Mutations in a nanobody against phosphoglycerate kinase

Target, phosphoglycerate kinase (possibly a single domain): MGLDMYAYATADTFDAEVDFIPKTAAEIAYWRKHPNLHGWMEKLYYAKGGHDIDFNCANVALTVEDLDRLEADIRAKALPFTEGFFFGESDGSEVEGDLAFIVAARAAIVEGKTVFYTAWW

Starting nanobody binder, numbered sequentially along the chain: QVQLQESGGGLVQPGGSLRLSCAASGSTVNLNFMGWYRQAPGKQREQVATIEKDGDTEYADSVKGRFTISRDNAKNTVYLQMNSLKPEDTAVYYCNAPYPDDDGLLRKSWGQGTQVTVSS

Structure prediction before any mutation:
């Protein structure tokens, strides 16, 4: 078993950027065992006031401003070093997939959808 | 959809032992990963121990060697054996079980908690 990571787009609307419960969503990205991306998302989640104790099965929305910052951090190789028992290791091979997510996420936001990240392990 | 019920908490002297149980029930129970968390007054809730369906475990450093997590998959029940208890272990202990819903979206359930008090 291990860290499975998902990004989704949903037409649902929410009053909050964390801890919302979508009714439907379409997957727009998937990663397995990319802990440094997960750590970046975890910092975002708690900065937005997330209440989940371990950021497991919890949702955080990504705005255009969040995507701009994430893209910059990906390109600068500045994702935070992150570890966990089931998380595996980020080795740099993920950059192309990370950037493809950014493209898909921006497109979804242009269509009026909410993009969010969640994971479990 | 999934309900969790903790039991086994109580008052115990330092050095004592307790065994916590968490029984899961519901119409669509799928227990892939279960864990124990605790929250002391004025502190954030923290992970104590987790166990996967295949038996892999993880422990917080503060409880390693003193606490043992185990599970009975046939009963959808997880246990926490707590030995060599210290006043610092005083907290409400919560069980947690993440699961995918029918649409594959990730959900999780928390129990109501069981109080553990270690006091001389």
């Amino acid at each position: 078993m291990g860290l499975d990571m998902y990004a989704y787009a949903t037409a649902d609307t929410f009053d909050a950027e964390v801890d919302f419960i979508p009714k439907t969503a379409a997957e727009i990205a998937y990663w397995r065992k990319h802990p440094n991306l997960h750590g970046w998302m975890e910092k975002l989640y708690y900065a937005k006031g997330g209440h989940d104790i371990d950021f497991n099965c919890a949702n955080v929305a990504l705005t255009v401003e969040d995507l701009d910052r994430l893209e910059a951090d990906i390109r600068a190789k500045a994702l935070p070093f992150t570890e966990g028992f089931f998380f595996g290791e980020s080795d740099g091979s993920e950059v192309e997939g990370d950037l493809a997510f950014i493209v898909a996420a921006r497109a979804a936001i242009v269509e009026g959808k909410t993009v969010f990240y969640t994971a479990w392990w | 959809q999934v309900q969790l019920q903790e039991s086994g908490g109580g008052l115990v002297q330092p050095g004592g032992s307790l065994r916590l149980s968490c029984a899961a029930s519901g119409s669509t129970v799928n227990l892939n990963f279960m864990g124990w968390y605790r929250q002391a007054p004025g502190k954030q809730r923290e992970q104590v121990a987790t166990i996967e369906k295949d038996g892999d475990t993880e422990y917080a450093d503060s409880v390693k060697g003193r606490f043992t997590i185990s599970r009975d998959n046939a009963k959808n029940t997880v246990y926490l054996q707590m030995n060599s208890l210290k006043p610092e272990d005083t907290a409400v202990y919560y069980c947690n079980a993440p699961y995918p819903d029918d649409d594959g979206l990730l959900r999780k359930s928390w129990g109501q908690g069981t109080q553990v008090t270690v006091s001389s």

Every structure and outcome described here was computed, and none came from a measurement.

Candidate 1. The binder mutation p.Pro100Gln, in CDR3, was predicted to improve binding and became the reference. Both side chains rested against target Trp120. Elsewhere, the backbone of binder Gly104 gained a hydrogen bond to target Tyr8, while binder Tyr37 and Asp56 lost their contacts with target Asp54 and Phe86, respectively. Removing the rigid proline may have let the loop settle differently.

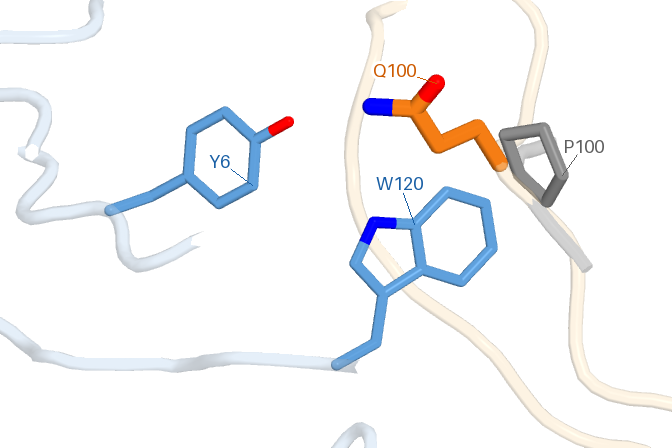
The p.Pro100Gln site is shown with the old side chain in gray, the new one in orange, and target Tyr6 and Trp120 in blue. In every panel, a dashed line is a polar contact in that particular model; the discussion ignores those that don't recur across predictions.

Candidate 2. In CDR1, p.Phe33Tyr left predicted binding about the same. Phenylalanine had made no steady contact, whereas tyrosine hydrogen-bonded to target Asn56 and lay against target Trp121. The added contacts brought no evident benefit, and the reference stood.

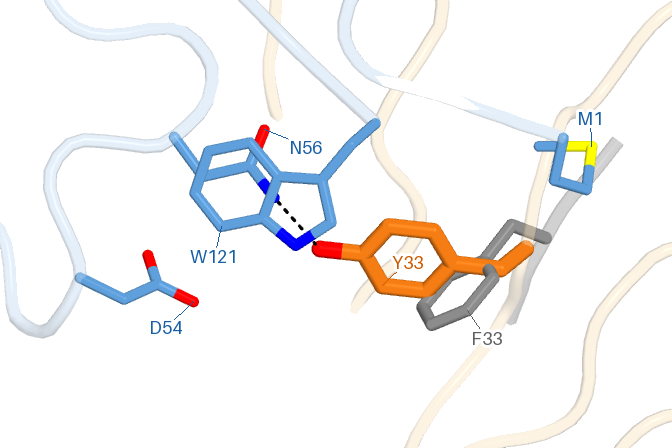
The p.Phe33Tyr site is shown with target Met1, Asp54, Asn56 and Trp121.

Candidate 3. Together, p.Arg107Gly and p.Lys108His in CDR3 were computed to be highly unfavorable and were dropped. Binder Arg107 had hydrogen-bonded to the backbone of target Pro22. Binder Lys108 had formed salt bridges with target Asp52 and Asp54, hydrogen-bonded to the backbone of target Asn56, and lain along that residue and Cys57. The mutant could not be placed reliably on the target, and either change could have been responsible.

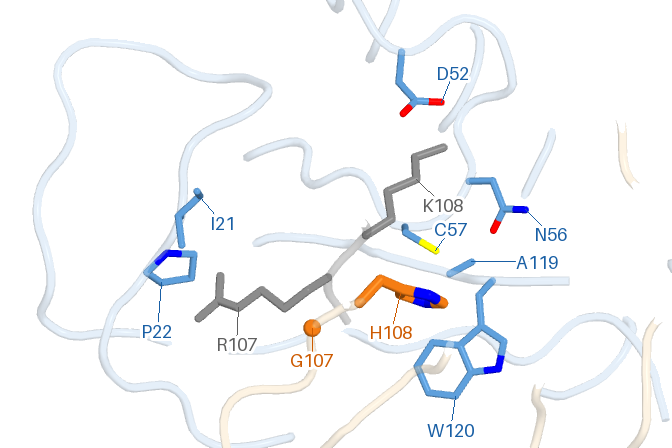
Mutations p.Arg107Gly and p.Lys108His appear with target residues including Pro22, Asp52, Asn56 and Cys57.

Candidate 4. With p.Lys108Thr alone, the nanobody was predicted to bind far more weakly than the reference, which was retained. No dependable complex emerged. Short, neutral threonine probably could neither reach the two target aspartates nor balance their charge.

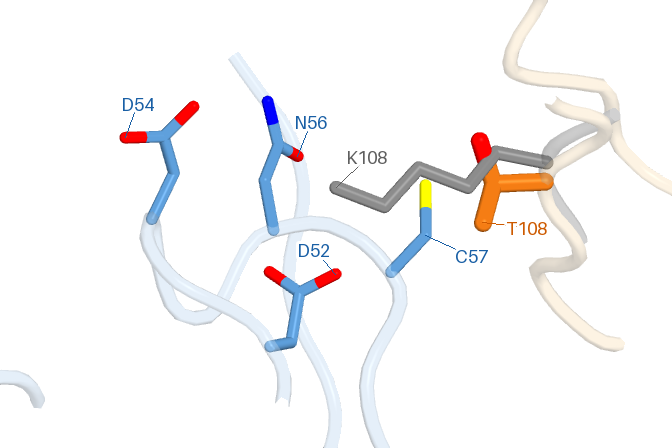
The p.Lys108Thr site is shown with target Asp52, Asp54, Asn56 and Cys57.

Candidate 5. At the same position, p.Lys108Trp was predicted to impair binding severely and was rejected. The binding arrangement was again uncertain. Bulk apparently could not replace lysine's charged tip, since tryptophan, like threonine and usually histidine, carries no positive charge.

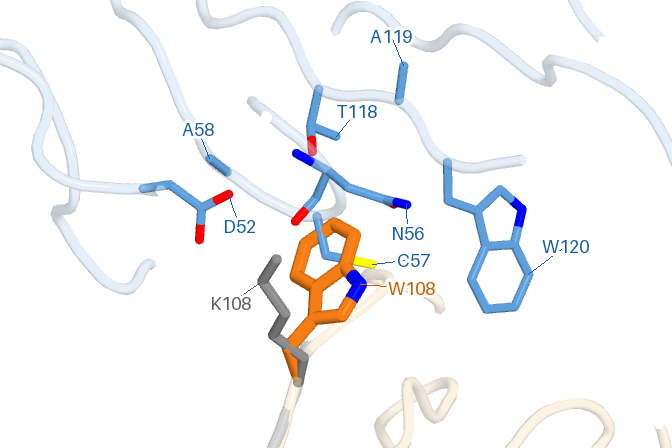
The p.Lys108Trp variant is laid onto the reference pose, with target residues including Asp52, Asn56, Cys57 and Trp120.

Candidate 6. The CDR3 pair p.Leu106Ala and p.Arg107Lys was computed to be strongly unfavorable and was discarded. Binder Leu106 had nestled among target Tyr6, Cys57, Thr118, Ala119 and Trp120, a patch that alanine would leave largely uncovered. With no trustworthy mutant complex, that loss could not be separated from any effect on the hydrogen bond from binder Arg107 to target Pro22.

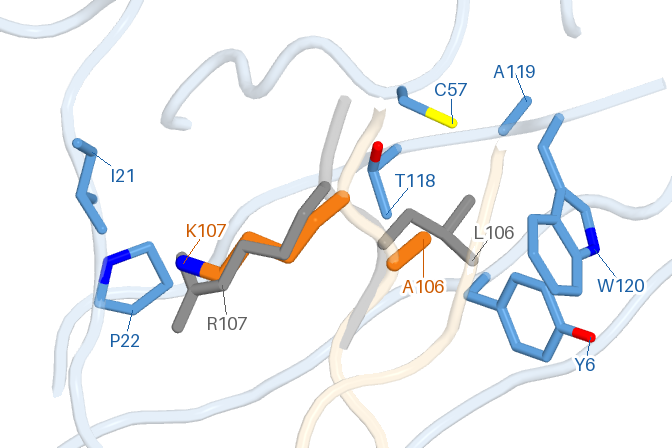
Mutations p.Leu106Ala and p.Arg107Lys appear with target residues including Tyr6, Pro22, Cys57 and Trp120.

Candidate 7. Combining p.Gln100Arg and p.Leu105Phe in CDR3 was predicted to improve binding, and both entered the reference. Arginine stayed against target Trp120 and added a hydrogen bond to target Tyr6. Where leucine had met only target Tyr8, phenylalanine also covered the target loop from Pro22 to Ala25, plausibly because its ring offers a broader face. The binder shifted, and its Gly104 and Arg107 lost their hydrogen bonds to the target. Neither mutation could be credited alone.

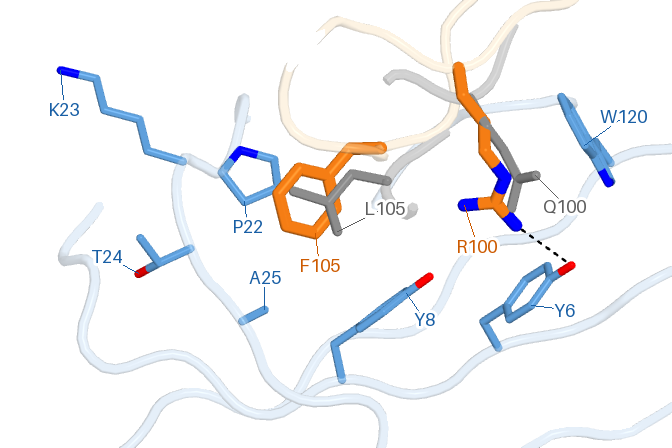
Mutations p.Gln100Arg and p.Leu105Phe appear with target Tyr6, Tyr8, Pro22 to Ala25, and Trp120.

Candidate 8. The single mutation p.Leu106Asp was predicted to impair binding greatly, so leucine stayed. No credible bound structure was obtained. Burying a charge against the largely nonpolar patch around target Tyr6, Cys57 and Trp120 would probably be costly, because aspartate must shed its surrounding water.

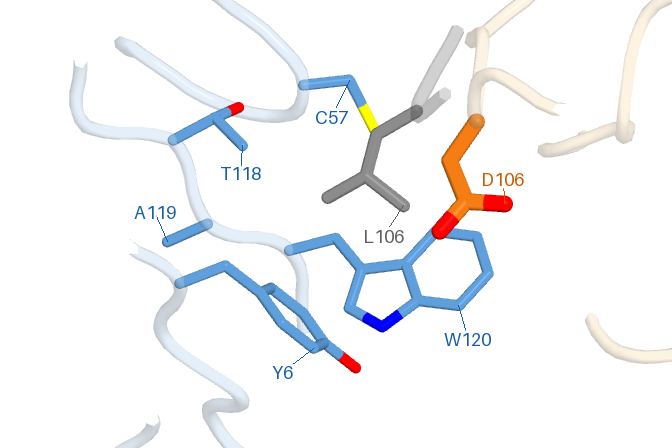
The p.Leu106Asp variant is laid onto the reference pose, with target Tyr6, Cys57, Thr118, Ala119 and Trp120.

Candidate 9. In CDR2, p.Thr50Trp with p.Glu58Asp was computed to be roughly neutral, and neither was kept. Threonine had only grazed target Met1 and Phe86, whereas tryptophan pressed against both and against target Phe85. Either acid at binder position 58 touched target Phe86. The contacts did not explain why the wider coverage brought no gain.

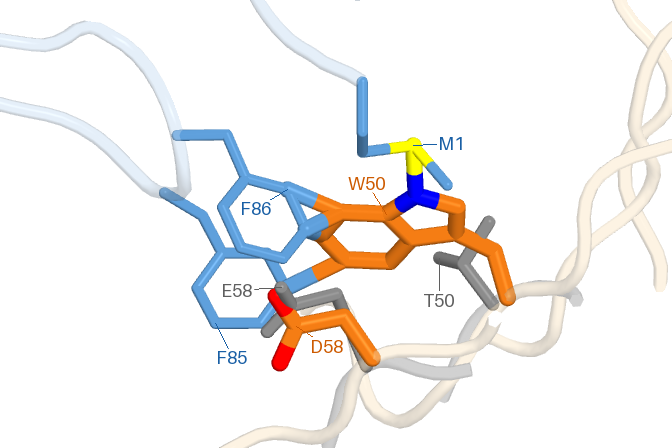
Mutations p.Thr50Trp and p.Glu58Asp appear with target Met1, Phe85 and Phe86.

Candidate 10. Tried on the updated reference, p.Phe33Tyr made little difference to predicted binding and was not adopted. Here phenylalanine leaned on target Met1, while tyrosine merely brushed target Trp121. The hydrogen bond seen in candidate 2 did not recur, suggesting that it depended on the surrounding geometry.

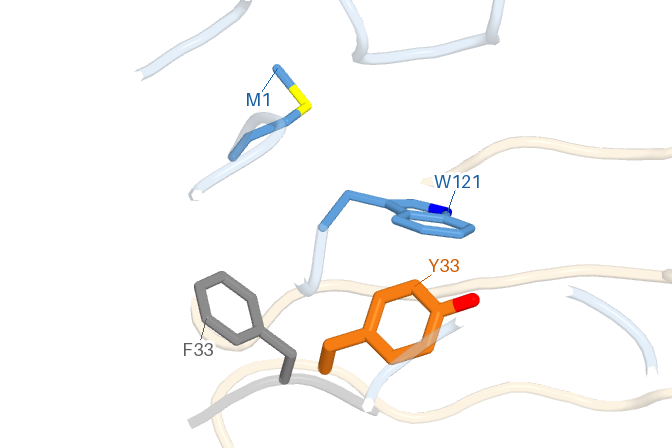
The p.Phe33Tyr site is shown with target Met1 and Trp121.

Candidate 11. The nanobody carrying p.Pro98Arg in CDR3 was predicted to bind more tightly and became the reference. Proline had touched target Trp120, whereas arginine lay against target Cys57. Binder Asn32 and Phe33 both gained contact with target Trp120, so part of the benefit may have come indirectly from a closer fit of CDR1.

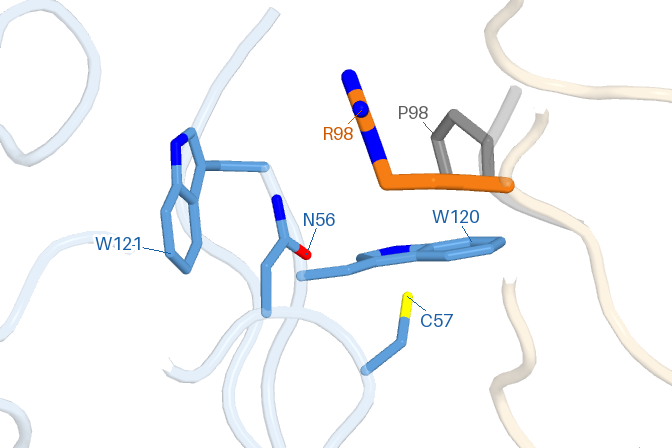
The p.Pro98Arg site is shown with target Asn56, Cys57, Trp120 and Trp121.

Candidate 12. Pairing p.Phe33Ile with p.Phe105Ile was computed to be unfavorable, and the reference held. Binder Phe33 had engaged target Met1, Trp120 and Trp121, but isoleucine only skimmed the last. Binder Phe105 had spanned target Tyr8, Pro22 to Ala25, and Phe116, of which isoleucine kept just Pro22. Binder Leu106 also lost target Thr118, although binder Arg100 gained a hydrogen bond to target Tyr8. The smaller, branched side chains probably covered these surfaces less well, but their separate costs were unknown.

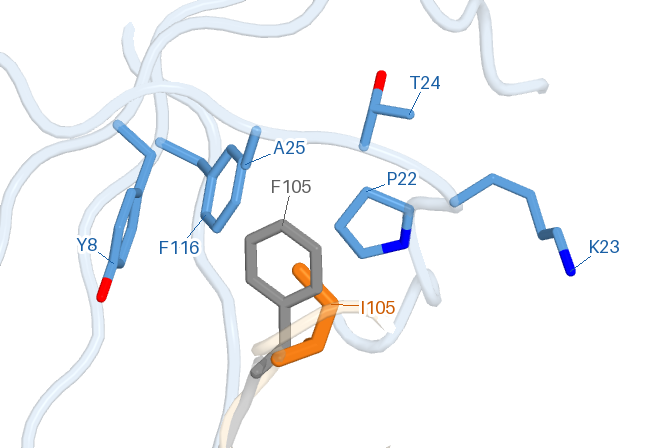
The p.Phe105Ile site is shown with target Tyr8, Pro22 to Ala25, and Phe116.

Candidate 13. Introducing p.Phe33Tyr alongside the CDR3 mutation p.Asp102Glu was predicted to improve binding, and both were carried forward. Tyrosine kept target Met1 and Trp120 but lost Trp121, and neither acid at binder position 102 made steady contact. Binder Glu58 newly reached target Met1. These contacts did not clearly explain the gain, and tyrosine alone had been neutral in earlier references, so the credit could not be assigned.

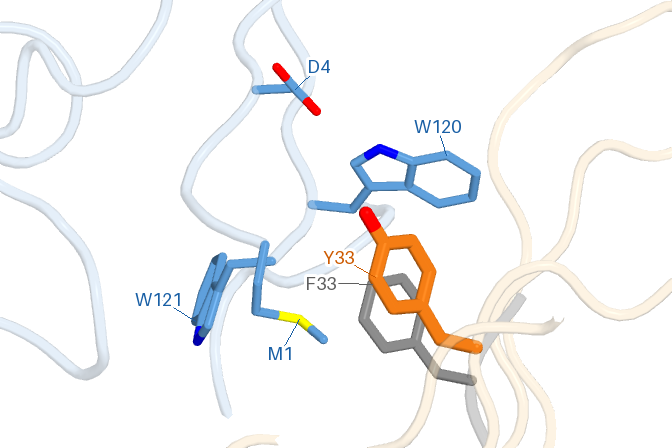
The p.Phe33Tyr site is shown with target Met1, Asp4, Trp120 and Trp121.

Candidate 14. With p.Phe105Thr and p.Leu106Ile, the nanobody was predicted to bind more weakly, and both were set aside. Of the ring's former partners, threonine retained only target Pro22. Isoleucine held target Tyr6, Cys57 and Trp120 but lost Thr118 and Ala119, perhaps because it branches closer to the backbone than leucine. Among other shifts, binder Gln47, Glu58 and Arg98 lost contacts. Either mutation could have loosened the fit.

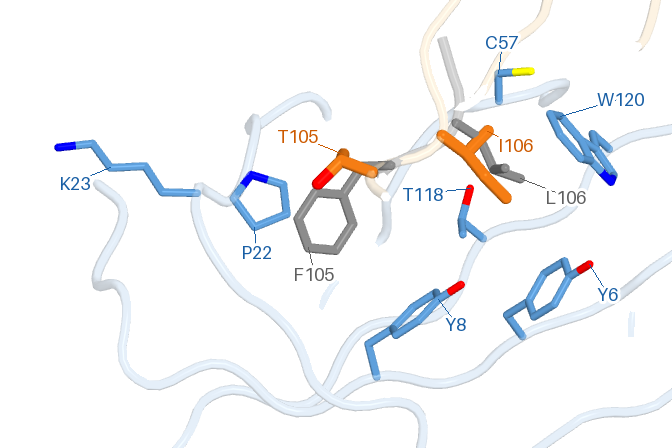
Mutations p.Phe105Thr and p.Leu106Ile appear with target residues including Tyr6, Tyr8, Pro22, Thr118 and Trp120.

Candidate 15. The mutation p.Arg100Lys was computed to be about neutral, so arginine remained. A hydrogen bond to target Tyr6 gave way to contact with target Trp120, and binder Tyr37 gained a hydrogen bond to target Asp54. These exchanges may have balanced out.

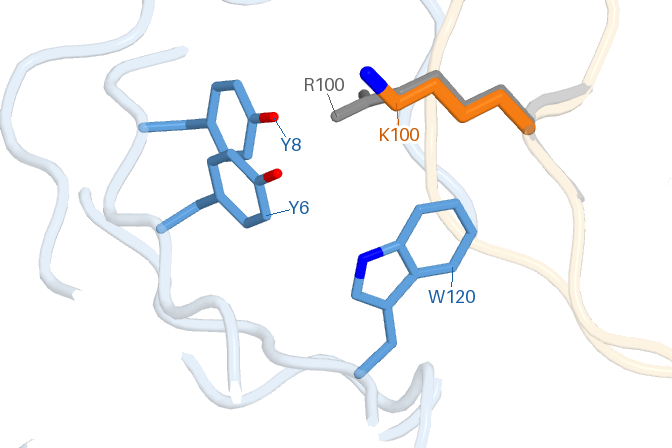
The p.Arg100Lys site is shown with target Tyr6, Tyr8 and Trp120.

Candidate 16. Together, p.Glu52Gly in CDR2 and p.Tyr99Trp in CDR3 left predicted binding essentially unchanged and were not kept. Glutamate had rested on target Met1 and hydrogen-bonded to its backbone, whereas glycine scarcely reached it. Binder Asp56 picked up contact with that methionine, possibly compensating. Either ring at binder position 99 only grazed target Trp120.

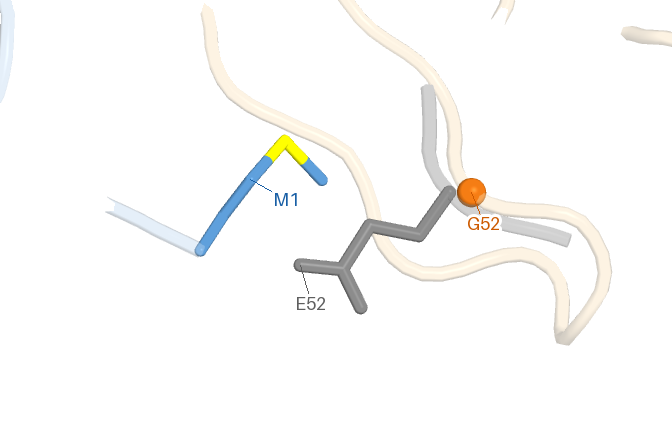
The p.Glu52Gly site is shown with target Met1.

The best design overall was candidate 13, which was predicted to bind far more tightly than the starting nanobody, with a confidently modelled interface. Its net mutations were p.Phe33Tyr, p.Pro98Arg, p.Pro100Arg, p.Asp102Glu and p.Leu105Phe.

Final nanobody: QVQLQESGGGLVQPGGSLRLSCAASGSTVNLNYMGWYRQAPGKQREQVATIEKDGDTEYADSVKGRFTISRDNAKNTVYLQMNSLKPEDTAVYYCNARYRDEDGFLRKSWGQGTQVTVSS

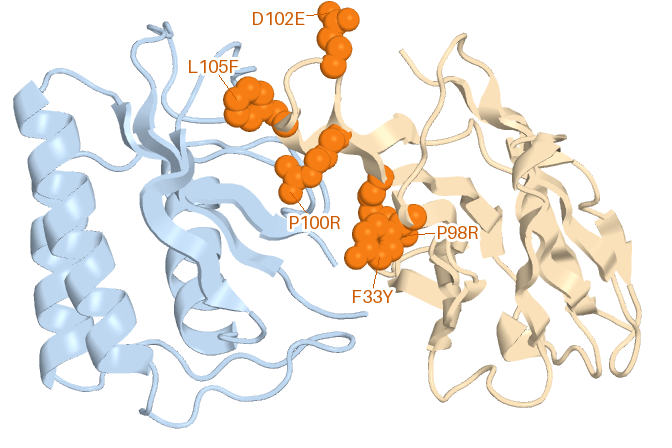
The whole final complex is shown with the target in pale blue, the binder in pale orange, and side chains that differ from the start as orange spheres.

Against this target, the predictions favored an interface carried by binder positions 105, 106 and 108. They favored a broad aromatic ring at 105, across target Tyr8, Phe116 and the loop from Pro22 to Ala25, and leucine at 106, among target Tyr6, Cys57 and Trp120. At 108, they favored positively charged lysine facing target Asp52 and Asp54.

Around that core, the predictions favored arginine over proline at binder position 98, and a long polar side chain at 100, where arginine and lysine were comparable. An aromatic ring at binder position 33, near target Met1 and Trp120, had more tentative support, while the CDR2 changes tried made little difference. The changes to avoid were replacing binder Lys108, placing an acid at 106 and, judging only from paired mutations, shrinking the side chains at 105 or 106.